Interviewer: The starting design is a nanobody against a DUF4224 domain-containing protein from Comamonadaceae.

Nanobody: EVQLVESGGGLVQPGGSLRLSCAASGFTLSDASMSWVRQAPGKGLEWIGRISRSGLRFYNPSLKSLVTISRDNSKNTLYLQMNSLRAEDTATYYCAKNGEDSGLFDYEYGMDYWGQGTTVTVSS

Target: MSLFLNAEDIAELTGIRAGKDGKSREERQIATLRQMKIPHYVNAVGRPVVARAVIEGTGAQPAPILSWEPRLAHG

Predicted complex (target, then binder):
């Protein structure tokens, strides 16, 4: 459950909340995920499925962990 | 009415860091879902990340270890912190705002308004 984005999270992620021009909300969300190159699946009822761990930010683990602290002059 | 002005781009050495700013006017930044997007020379648009109205941060999985999105509501400004920059990160970087009510399919990545962009060049 919390491992995957819920419907509101998908709407927030894609910015697509409604259908338009004969395309359903779900169709538009899936197209946007492809354009954004976000890994996803489409379930049996046609809704996009995105893993939370793949997409949510790591603001709680700031980049200093990627390498030992930079010692360079500030830019 | 709605304006987004990116700044902070420039030349940076590989391995370096840079913080881009996006000054918003015509709306309150915390009332909108905001994104960063980039376009490398000769390439298509690549979504970097999004911060929702509630402050949830979503990142392109290939970039999420290198970037952090934040906002300062008192300055109505969105930020993109980029670290460990590589030559492949050379691009024009744009911030973008979703429309409240639009069918967003007609805009790249579901976004209504785009800034002019700021260019980052990563080169030794």
């Amino acid at each position: 459950m919390s491992l995957f984005l819920n419907a509101e999270d998908i709407a927030e992620l894609t910015g697509i909340r409604a259908g338009k021009d004969g395309k359903s909300r779900e169709e538009r969300q899936i197209a946007t995920l492809r354009q954004m190159k976000i890994p996803h699946y489409v379930n049996a009822v046609g809704r996009p499925v995105v893993a939370r761990a793949v997409i949510e930010g790591t603001g709680a683990q700031p980049a200093p962990i990627l390498s030992w602290e930079p010692r360079l002059a500030h830019g | 009415e709605v304006q987004l002005v990116e700044s902070g781009g420039g030349l940076v050495q590989p391995g370096g860091s840079l913080r881009l700013s996006c000054a918003a006017s015509g709306f309150t930044l915390s009332d909108a879902s905001m994104s960063w997007v980039r376009q490398a020379p000769g390439k298509g648009l690549e979504w970097i990340g999004r911060i929702s109205r509630s402050g949830l941060r979503f990142y392109n999985p290939s970039l999420k270890s290198l970037v952090t999105i934040s906002r300062d509501n008192s300055k109505n400004t969105l930020y993109l912190q980029m670290n460990s920059l590589r030559a492949e990160d050379t691009a024009t970087y744009y911030c973008a705002k979703n429309g409240e009510d639009s069918g967003l399919f007609d805009y790249e990545y579901g976004m209504d308004y785009w800034g002019q962009g700021t260019t980052v060049t990563v080169s030794s």

How does it sit?

Designer: All structures and binding effects here are model predictions, with no assay behind them. Numbering runs sequentially along each chain, not by an antibody scheme. The nanobody's framework Trp47 and CDR2 Phe58 cover a hydrophobic patch around target Leu13 and Ile55. Its Arg57 and Tyr59 pair backbone to backbone with the target, and Arg53 forms a salt bridge with target Glu12. CDR3 offers little beyond Tyr109, which rests on target Met36.

Interviewer: With that as the parent, what happens with Leu56 to Val and Phe58 to Glu, both in CDR2?

Designer: Leu56 only grazes the target, while Phe58 lies against target Leu5, Glu12, Leu13, Ile55 and Glu56. Predicted binding is weaker, and the design cannot be placed reliably. A carboxylate probably suits that greasy, acid-edged patch poorly, though the valine may contribute.

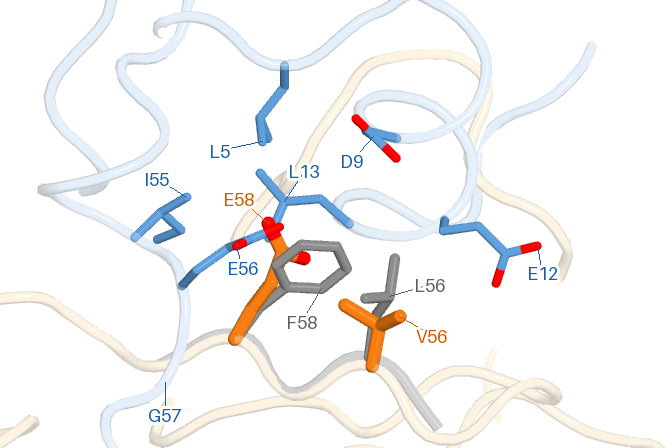
Phe58 to Glu and Leu56 to Val, overlaid on the parent's pose near target Leu5, Leu13 and Ile55, with old side chains gray, new ones orange and target residues blue. Here and below, any dashes link polar atoms that lie close in one sampled model; the description keeps to bonds found in a majority of the models.

Interviewer: And Phe58 to Leu, with Glu108 to Gln in CDR3?

Designer: This replaces the same ring, along with a glutamate that has no steady partner. The design is inferior by the score. Its pose is uncertain, so I can only infer that leucine fills the patch less fully.

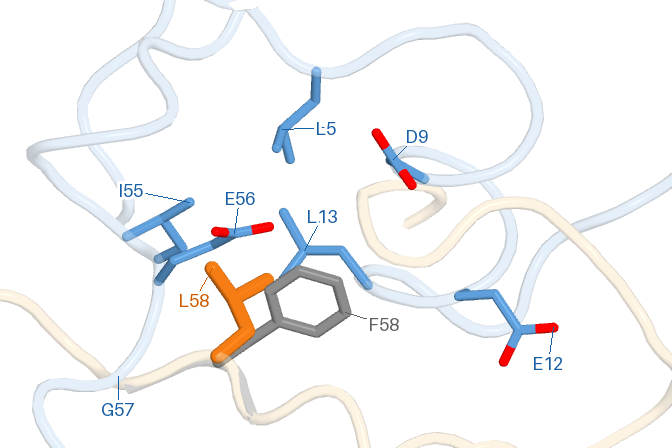
Phe58 to Leu, overlaid on the parent's pose beside target Leu5, Leu13 and Ile55.

Interviewer: What about Arg57 to Leu with Glu108 to Ile?

Designer: Arg57, in CDR2, bonds through its backbone to target Gly57, and Glu108 is unengaged. The pair is predicted to be harmful. No dependable pose emerges, and leucine could make the same backbone bond, so the cause is unclear.

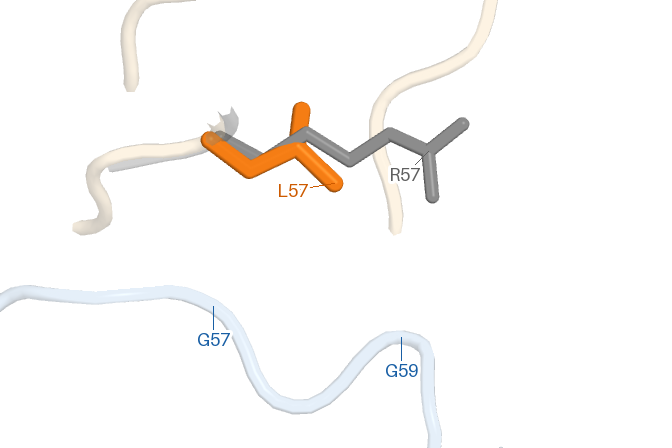
Arg57 to Leu, overlaid on the parent's pose near target Gly57 and Gly59.

Interviewer: How do Leu56 to Lys and Asp101 to Asn fare?

Designer: Leu56 brushes target Asp9 and Glu56, while Asp101, in CDR3, holds nothing consistently. Predicted binding is stronger, and this becomes the parent. In a shifted pose, Lys56 forms a salt bridge with target Asp9, and Asn101 hydrogen-bonds to target Arg28 and the backbone of target Arg17 and Ala18. Arg53 loses its salt bridge. Either change could help: lysine complements an acidic spot, and an amide can donate hydrogen bonds as well as accept them.

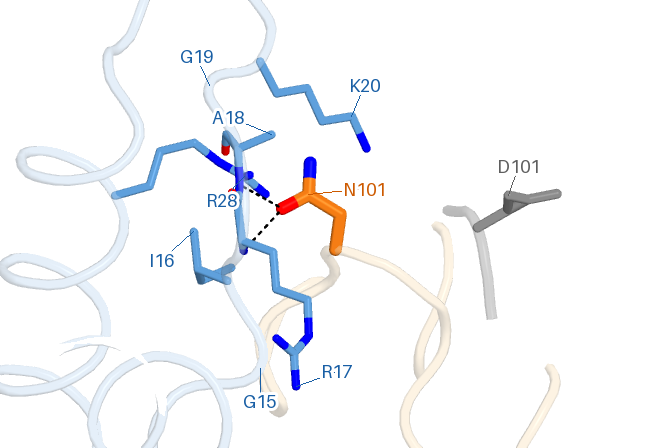
Asp101 to Asn near target Arg17, Ala18 and Arg28, with the old binder overlaid on the new pose.

Interviewer: What of Ser33 to His, in CDR1, with Asn101 to Trp?

Designer: Ser33 has no stable contact, whereas Asn101 holds that target loop and target Arg28. This design is inferior by the score and has no trustworthy pose. Tryptophan probably cannot reproduce the compact amide's bonds, although histidine may also interfere.

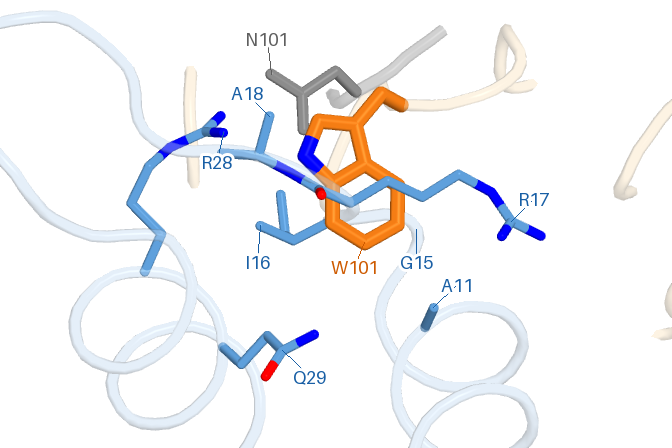
Asn101 to Trp, overlaid on the parent's pose near target Arg17, Ala18 and Arg28.

Interviewer: Suppose the changes are Lys56 to Leu and Tyr109 to Ser.

Designer: Lys56 pairs with target Asp9, and Tyr109 now just skims target Lys20. The combination is predicted to be harmless, and the parent stays. Both new residues make only glancing contact, but Arg53 regains its bridge to target Glu12 and Arg57 its backbone bond. Those may compensate, or the lysine's bridge may matter little.

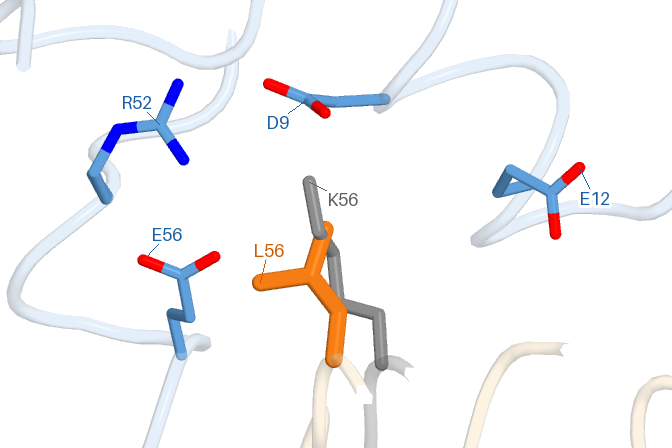
Lys56 to Leu beside target Asp9, Glu12, Arg52 and Glu56.

Interviewer: What follows from Arg50 to Asn with Glu100 to Asn?

Designer: Arg50, in CDR2, lies on target Leu13 and hydrogen-bonds to the backbone of target Glu12, Leu13 and Thr14. Glu100, in CDR3, has no regular partner. The modelled interface improves, and both changes pass into the new parent. Asn50 still meets target Leu13, and Asn100 lightly touches target Gly15 and Arg17. The pose moves, letting Ser33 and Arg53 engage target Glu12. A shorter residue at 50 may allow that seating, but its effect is not isolated.

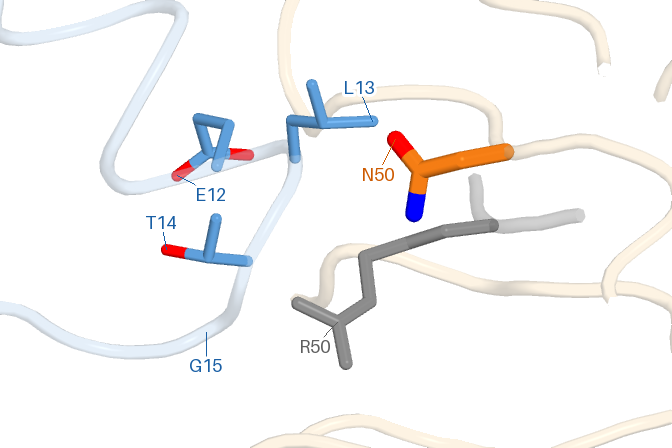
Arg50 to Asn beside target Glu12, Leu13, Thr14 and Gly15.

Interviewer: On this parent, how does Phe58 to Leu do with Asp112 to Glu?

Designer: Phe58 contacts target Leu5, Asp9, Leu13, Ile55 and Glu56, while Asp112, in CDR3, makes no lasting contact. Predicted binding is much weaker. Leu58 keeps most of those neighbours and Glu112 stays unengaged, but the pose shifts and Asn101 loses its bond to target Arg17. The ring's bulk may help position the whole nanobody.

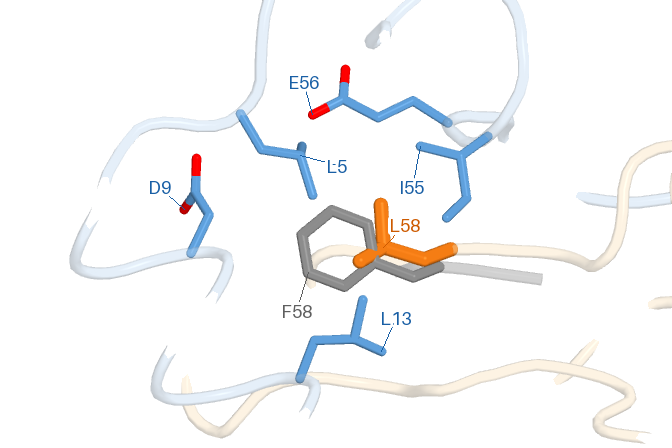
Phe58 to Leu among target Leu5, Asp9, Leu13, Ile55 and Glu56.

Interviewer: And within CDR3, Asn100 to Glu with Tyr107 to Phe?

Designer: Asn100 grazes target Gly15 and Arg17, and Tyr107 has no steady contact. The modelled interface deteriorates sharply. Glu100 only brushes target Gly15 and Phe107 stays clear, yet the pose moves, loosening Asn50 from target Leu13 and Arg53 from target Glu12. Position 100 may prefer a neutral residue, though direct contacts do not explain the loss.

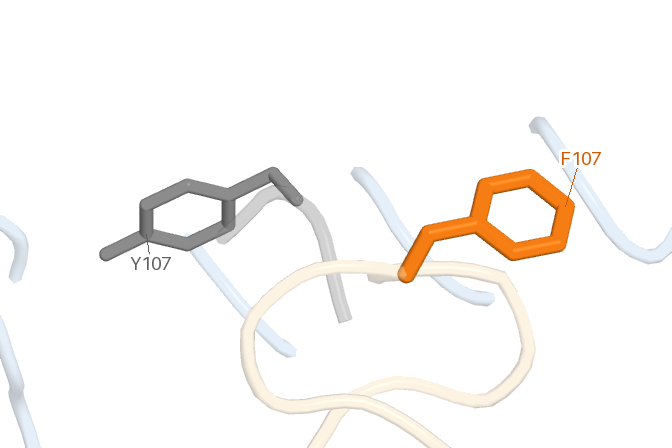
Tyr107 to Phe, with the old binder overlaid on the new pose and no target residue near enough to draw.

Interviewer: What about Asn50 to Arg with Tyr109 to His?

Designer: Asn50 rests on target Leu13, and Tyr109 has no consistent contact in this parent. The design is far inferior by the score. Arg50 recovers its bonds to the target backbone and His109 bonds to target Lys20, but Ser33 and Arg53 lose contacts with target Glu12 as other CDR2 residues take it up. The new hydrogen bonds apparently do not repay the altered seating.

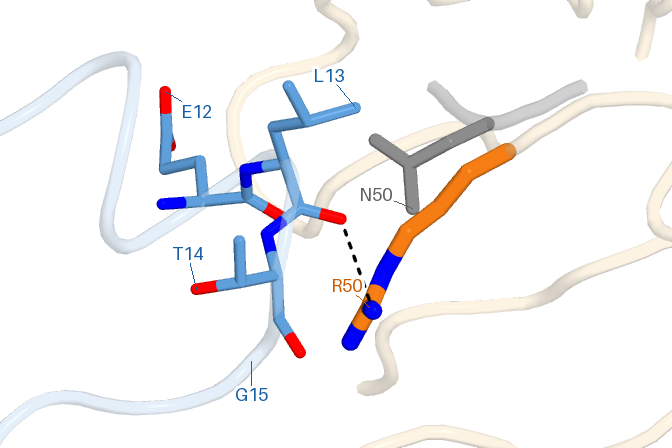
Asn50 to Arg near target Glu12, Leu13 and Thr14.

Interviewer: And if Asn50 to Arg comes with Arg53 to Glu?

Designer: Asn50 again starts on target Leu13. Arg53, in CDR2, grips target Glu12 but sits near the like charge of target Arg17. Predicted binding is about unchanged, so the parent remains. Arg50 bonds to the target backbone, Glu53 skims target Arg17, and Ser54 and Lys56 pick up target Glu12. Relief of repulsion may offset a cost from Arg50, so arginine there is tolerable in some settings.

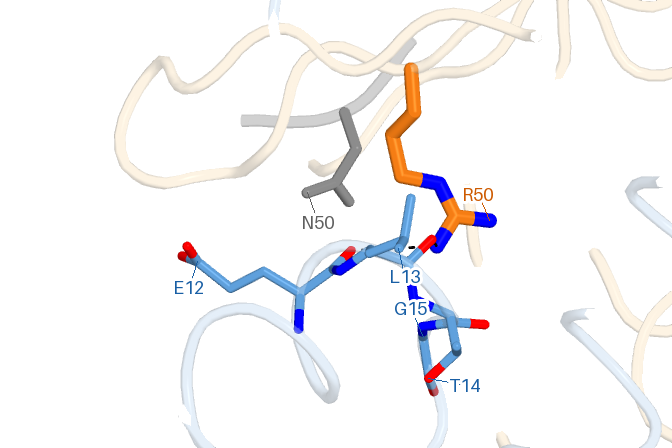
Asn50 to Arg alongside the target stretch from Glu12 to Gly15.

Interviewer: How about Asn101 to Asp with Tyr107 to Gly?

Designer: Asn101 bonds to target Arg28 and the backbone of target Arg17 and Ala18, while Tyr107 has no fixed partner. The pair is predicted to be very harmful. Asp101 gains a salt bridge with target Arg28 but loses the loop bonds, perhaps because its side chain cannot donate a hydrogen bond. Glycine may also make CDR3 too flexible.

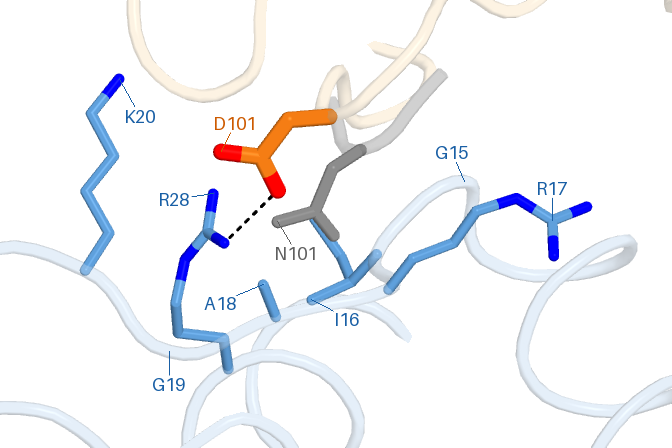
Asn101 to Asp beside target Arg17, Ala18 and Arg28.

Interviewer: What do Ser33 to Thr and Asp106 to Tyr do?

Designer: Ser33 bonds to the backbone of target Glu12, and Asp106, in CDR3, forms a salt bridge with target Arg28. Predicted binding is weaker. Thr33 still bonds to that glutamate, but Tyr106 merely brushes target Arg28 and Gln35. The lost charge pair is a plausible cause, as is a shift that loosens Asn50 and Arg53.

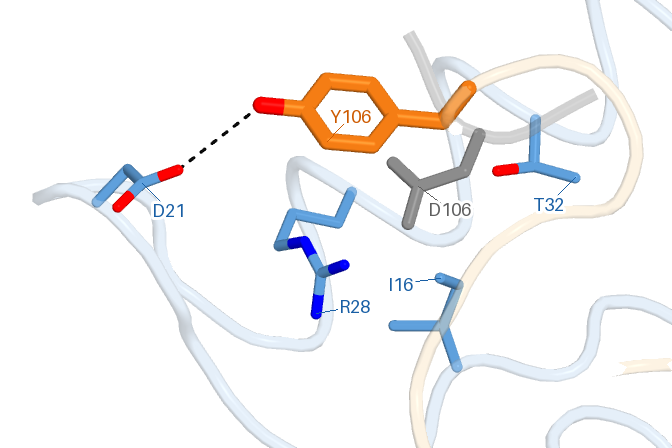
Asp106 to Tyr near target Ile16, Asp21, Arg28 and Thr32.

Interviewer: And Asn50 to Arg together with Arg57 to Leu?

Designer: Asn50 touches target Leu13. Arg57 pairs with the backbone of target Gly57 and lies along target Thr58 and Gly59. Here the modelled interface deteriorates greatly. Leu57 keeps the backbone bond but leaves target Thr58 and Gly59, while Arg50 bonds to the target backbone and Ser33 and Arg53 again lose contacts with target Glu12. Both reduced loop coverage and crowding at 50 could contribute.

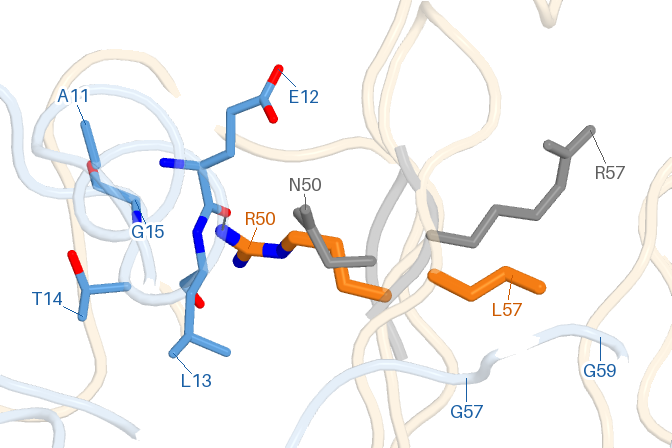
Arg57 to Leu and Asn50 to Arg, with target Glu12, Leu13, Gly57 and Gly59.

Interviewer: What happens with Arg53 to Ser and Lys56 to Arg?

Designer: The old residues form salt bridges with target Glu12 and Asp9, respectively. By the score, the result is far inferior. Arg56 keeps its bridge, but Ser53 offers target Glu12 only a hydrogen bond, and in the shifted pose Asn101 releases target Arg17. Since glutamate at 53 is tolerated alongside Arg50, the missing bridge may not be the whole explanation.

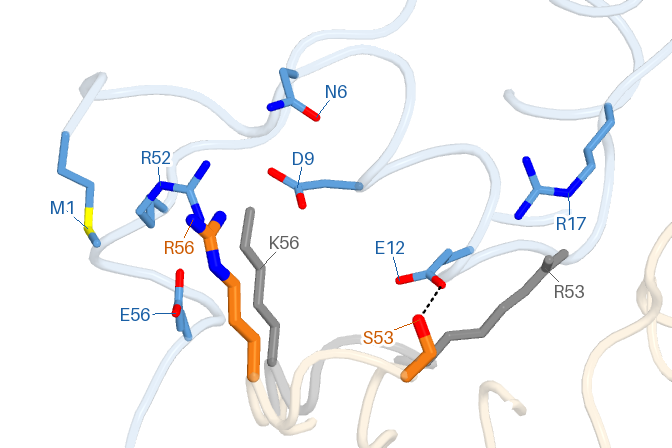
Lys56 to Arg and Arg53 to Ser near target Asp9, Glu12, Arg17 and Arg52.

Interviewer: How does this parent respond to Arg57 to Leu with Glu108 to Ile?

Designer: Arg57 lines the target loop from Gly57 to Gly59. Glu108 now bridges to target Lys20, though it is close to target Asp21. Predicted binding is far weaker. Leu57 retains only the backbone bond, and Ile108 finds no partner. Losing either the loop packing or the salt bridge could account for it.

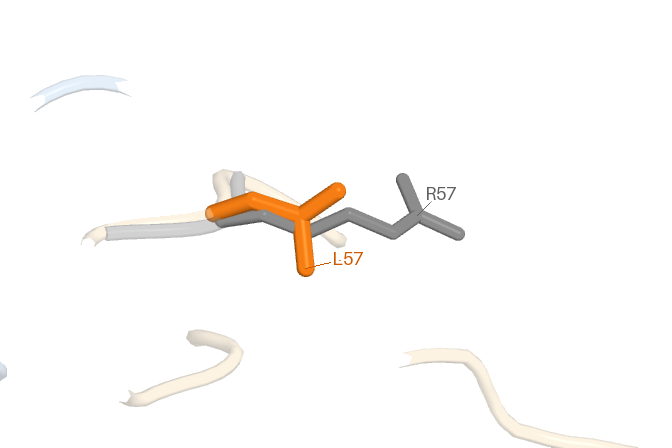
Arg57 to Leu, with the old binder overlaid on the new pose and no target residue within drawing range.

Interviewer: What about Lys56 to Asn with Glu108 to Arg?

Designer: Lys56 pairs with target Asp9 and Glu108 with target Lys20, each with a like charge nearby. These changes are predicted to be very harmful, and no reliable pose results. Neither replacement can keep the original salt bridge, and Arg108 might repel target Lys20.

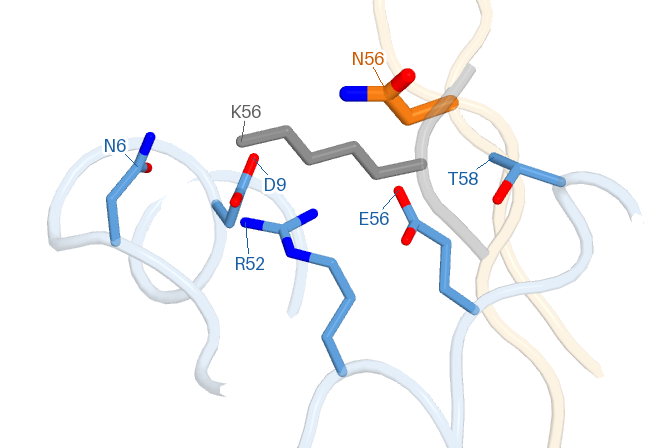
Lys56 to Asn near target Asp9, Arg52 and Glu56.

Interviewer: And Ser52 to Gly with Arg57 to Lys, in CDR2?

Designer: Ser52 sits against target Glu12, and Arg57 runs along the target's Gly57 loop. The modelled interface deteriorates. Both replacements make only faint contact, and the backbone bond at 57 disappears. Positive charge alone seems insufficient there, although glycine may also slacken CDR2.

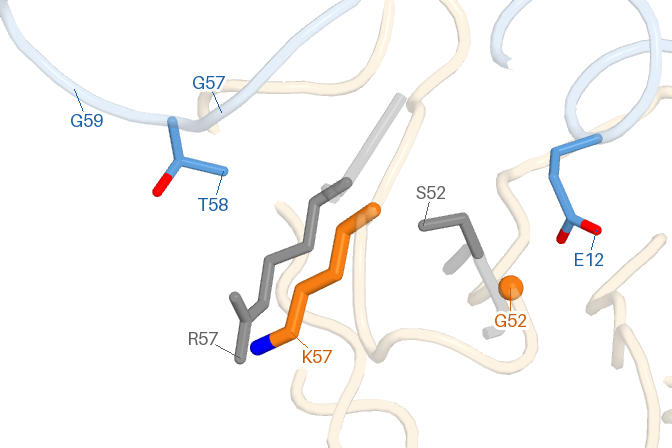
Arg57 to Lys and Ser52 to Gly, with target Glu12, Gly57, Thr58 and Gly59.

Interviewer: What comes of Asn50 to Leu with Arg57 to Phe?

Designer: Asn50 meets target Leu13, while Arg57 bonds to target Gly57 and covers target Thr58 and Gly59. The design is superior by the score, and both changes are kept. The new residues have the same partners, so contacts alone do not explain the gain. Leucine plausibly matches target Leu13 better, and a flat ring may lie well on the glycine-rich loop, but neither can be credited separately.

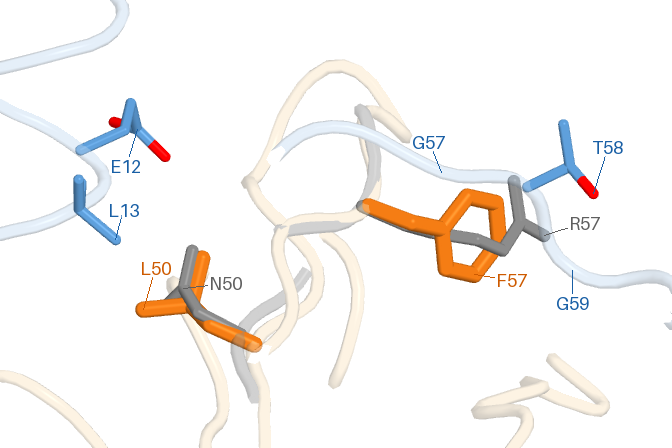
Arg57 to Phe and Asn50 to Leu, with target Leu13, Gly57, Thr58 and Gly59.

Interviewer: Which design ranks highest overall?

Designer: That one, with predicted binding far stronger than the start and a confidently modelled interface. Relative to the start, it carries Arg50 to Leu, Leu56 to Lys, Arg57 to Phe, Glu100 to Asn and Asp101 to Asn.

Its sequence is: EVQLVESGGGLVQPGGSLRLSCAASGFTLSDASMSWVRQAPGKGLEWIGLISRSGKFFYNPSLKSLVTISRDNSKNTLYLQMNSLRAEDTATYYCAKNGNNSGLFDYEYGMDYWGQGTTVTVSS

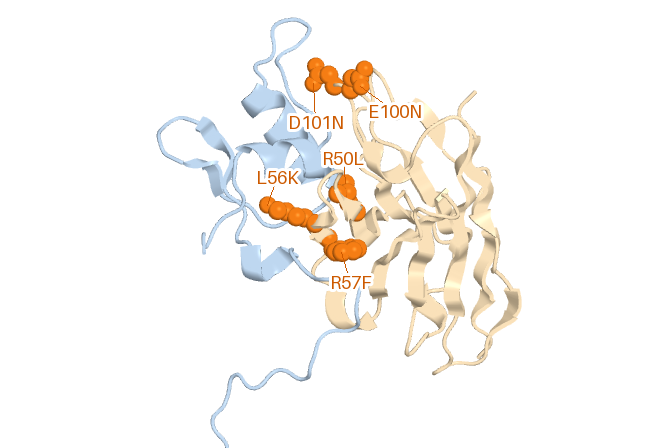
The whole final complex, with the target pale blue, the binder pale orange and side chains that differ from the start as orange spheres.

Interviewer: So what does this target want from a binder?

Designer: The predictions favor a hydrophobic centre, with Trp47, Leu50 and Phe58 over the patch around target Leu13 and Ile55. Beside it, they favor backbone pairing through positions 57 and 59, with a side chain at 57 broad or long enough to cover target Thr58 and Gly59.

At the rim, they favor Ser33, Ser52 and Arg53 around target Glu12, and Lys56 near target Asp9, though the salt bridges from 53 and 56 appear replaceable in some combinations. In CDR3, they favor neutral amides at 100 and 101, the latter bonding to the backbone of target Arg17 and Ala18, and Asp106 facing target Arg28.

They disfavor designs with leucine or glutamate at 58, leucine or lysine at 57, aspartate or tryptophan at 101, a replacement for Glu108 and, usually, arginine at 50. Because the changes come in pairs, each single-position preference remains an inference.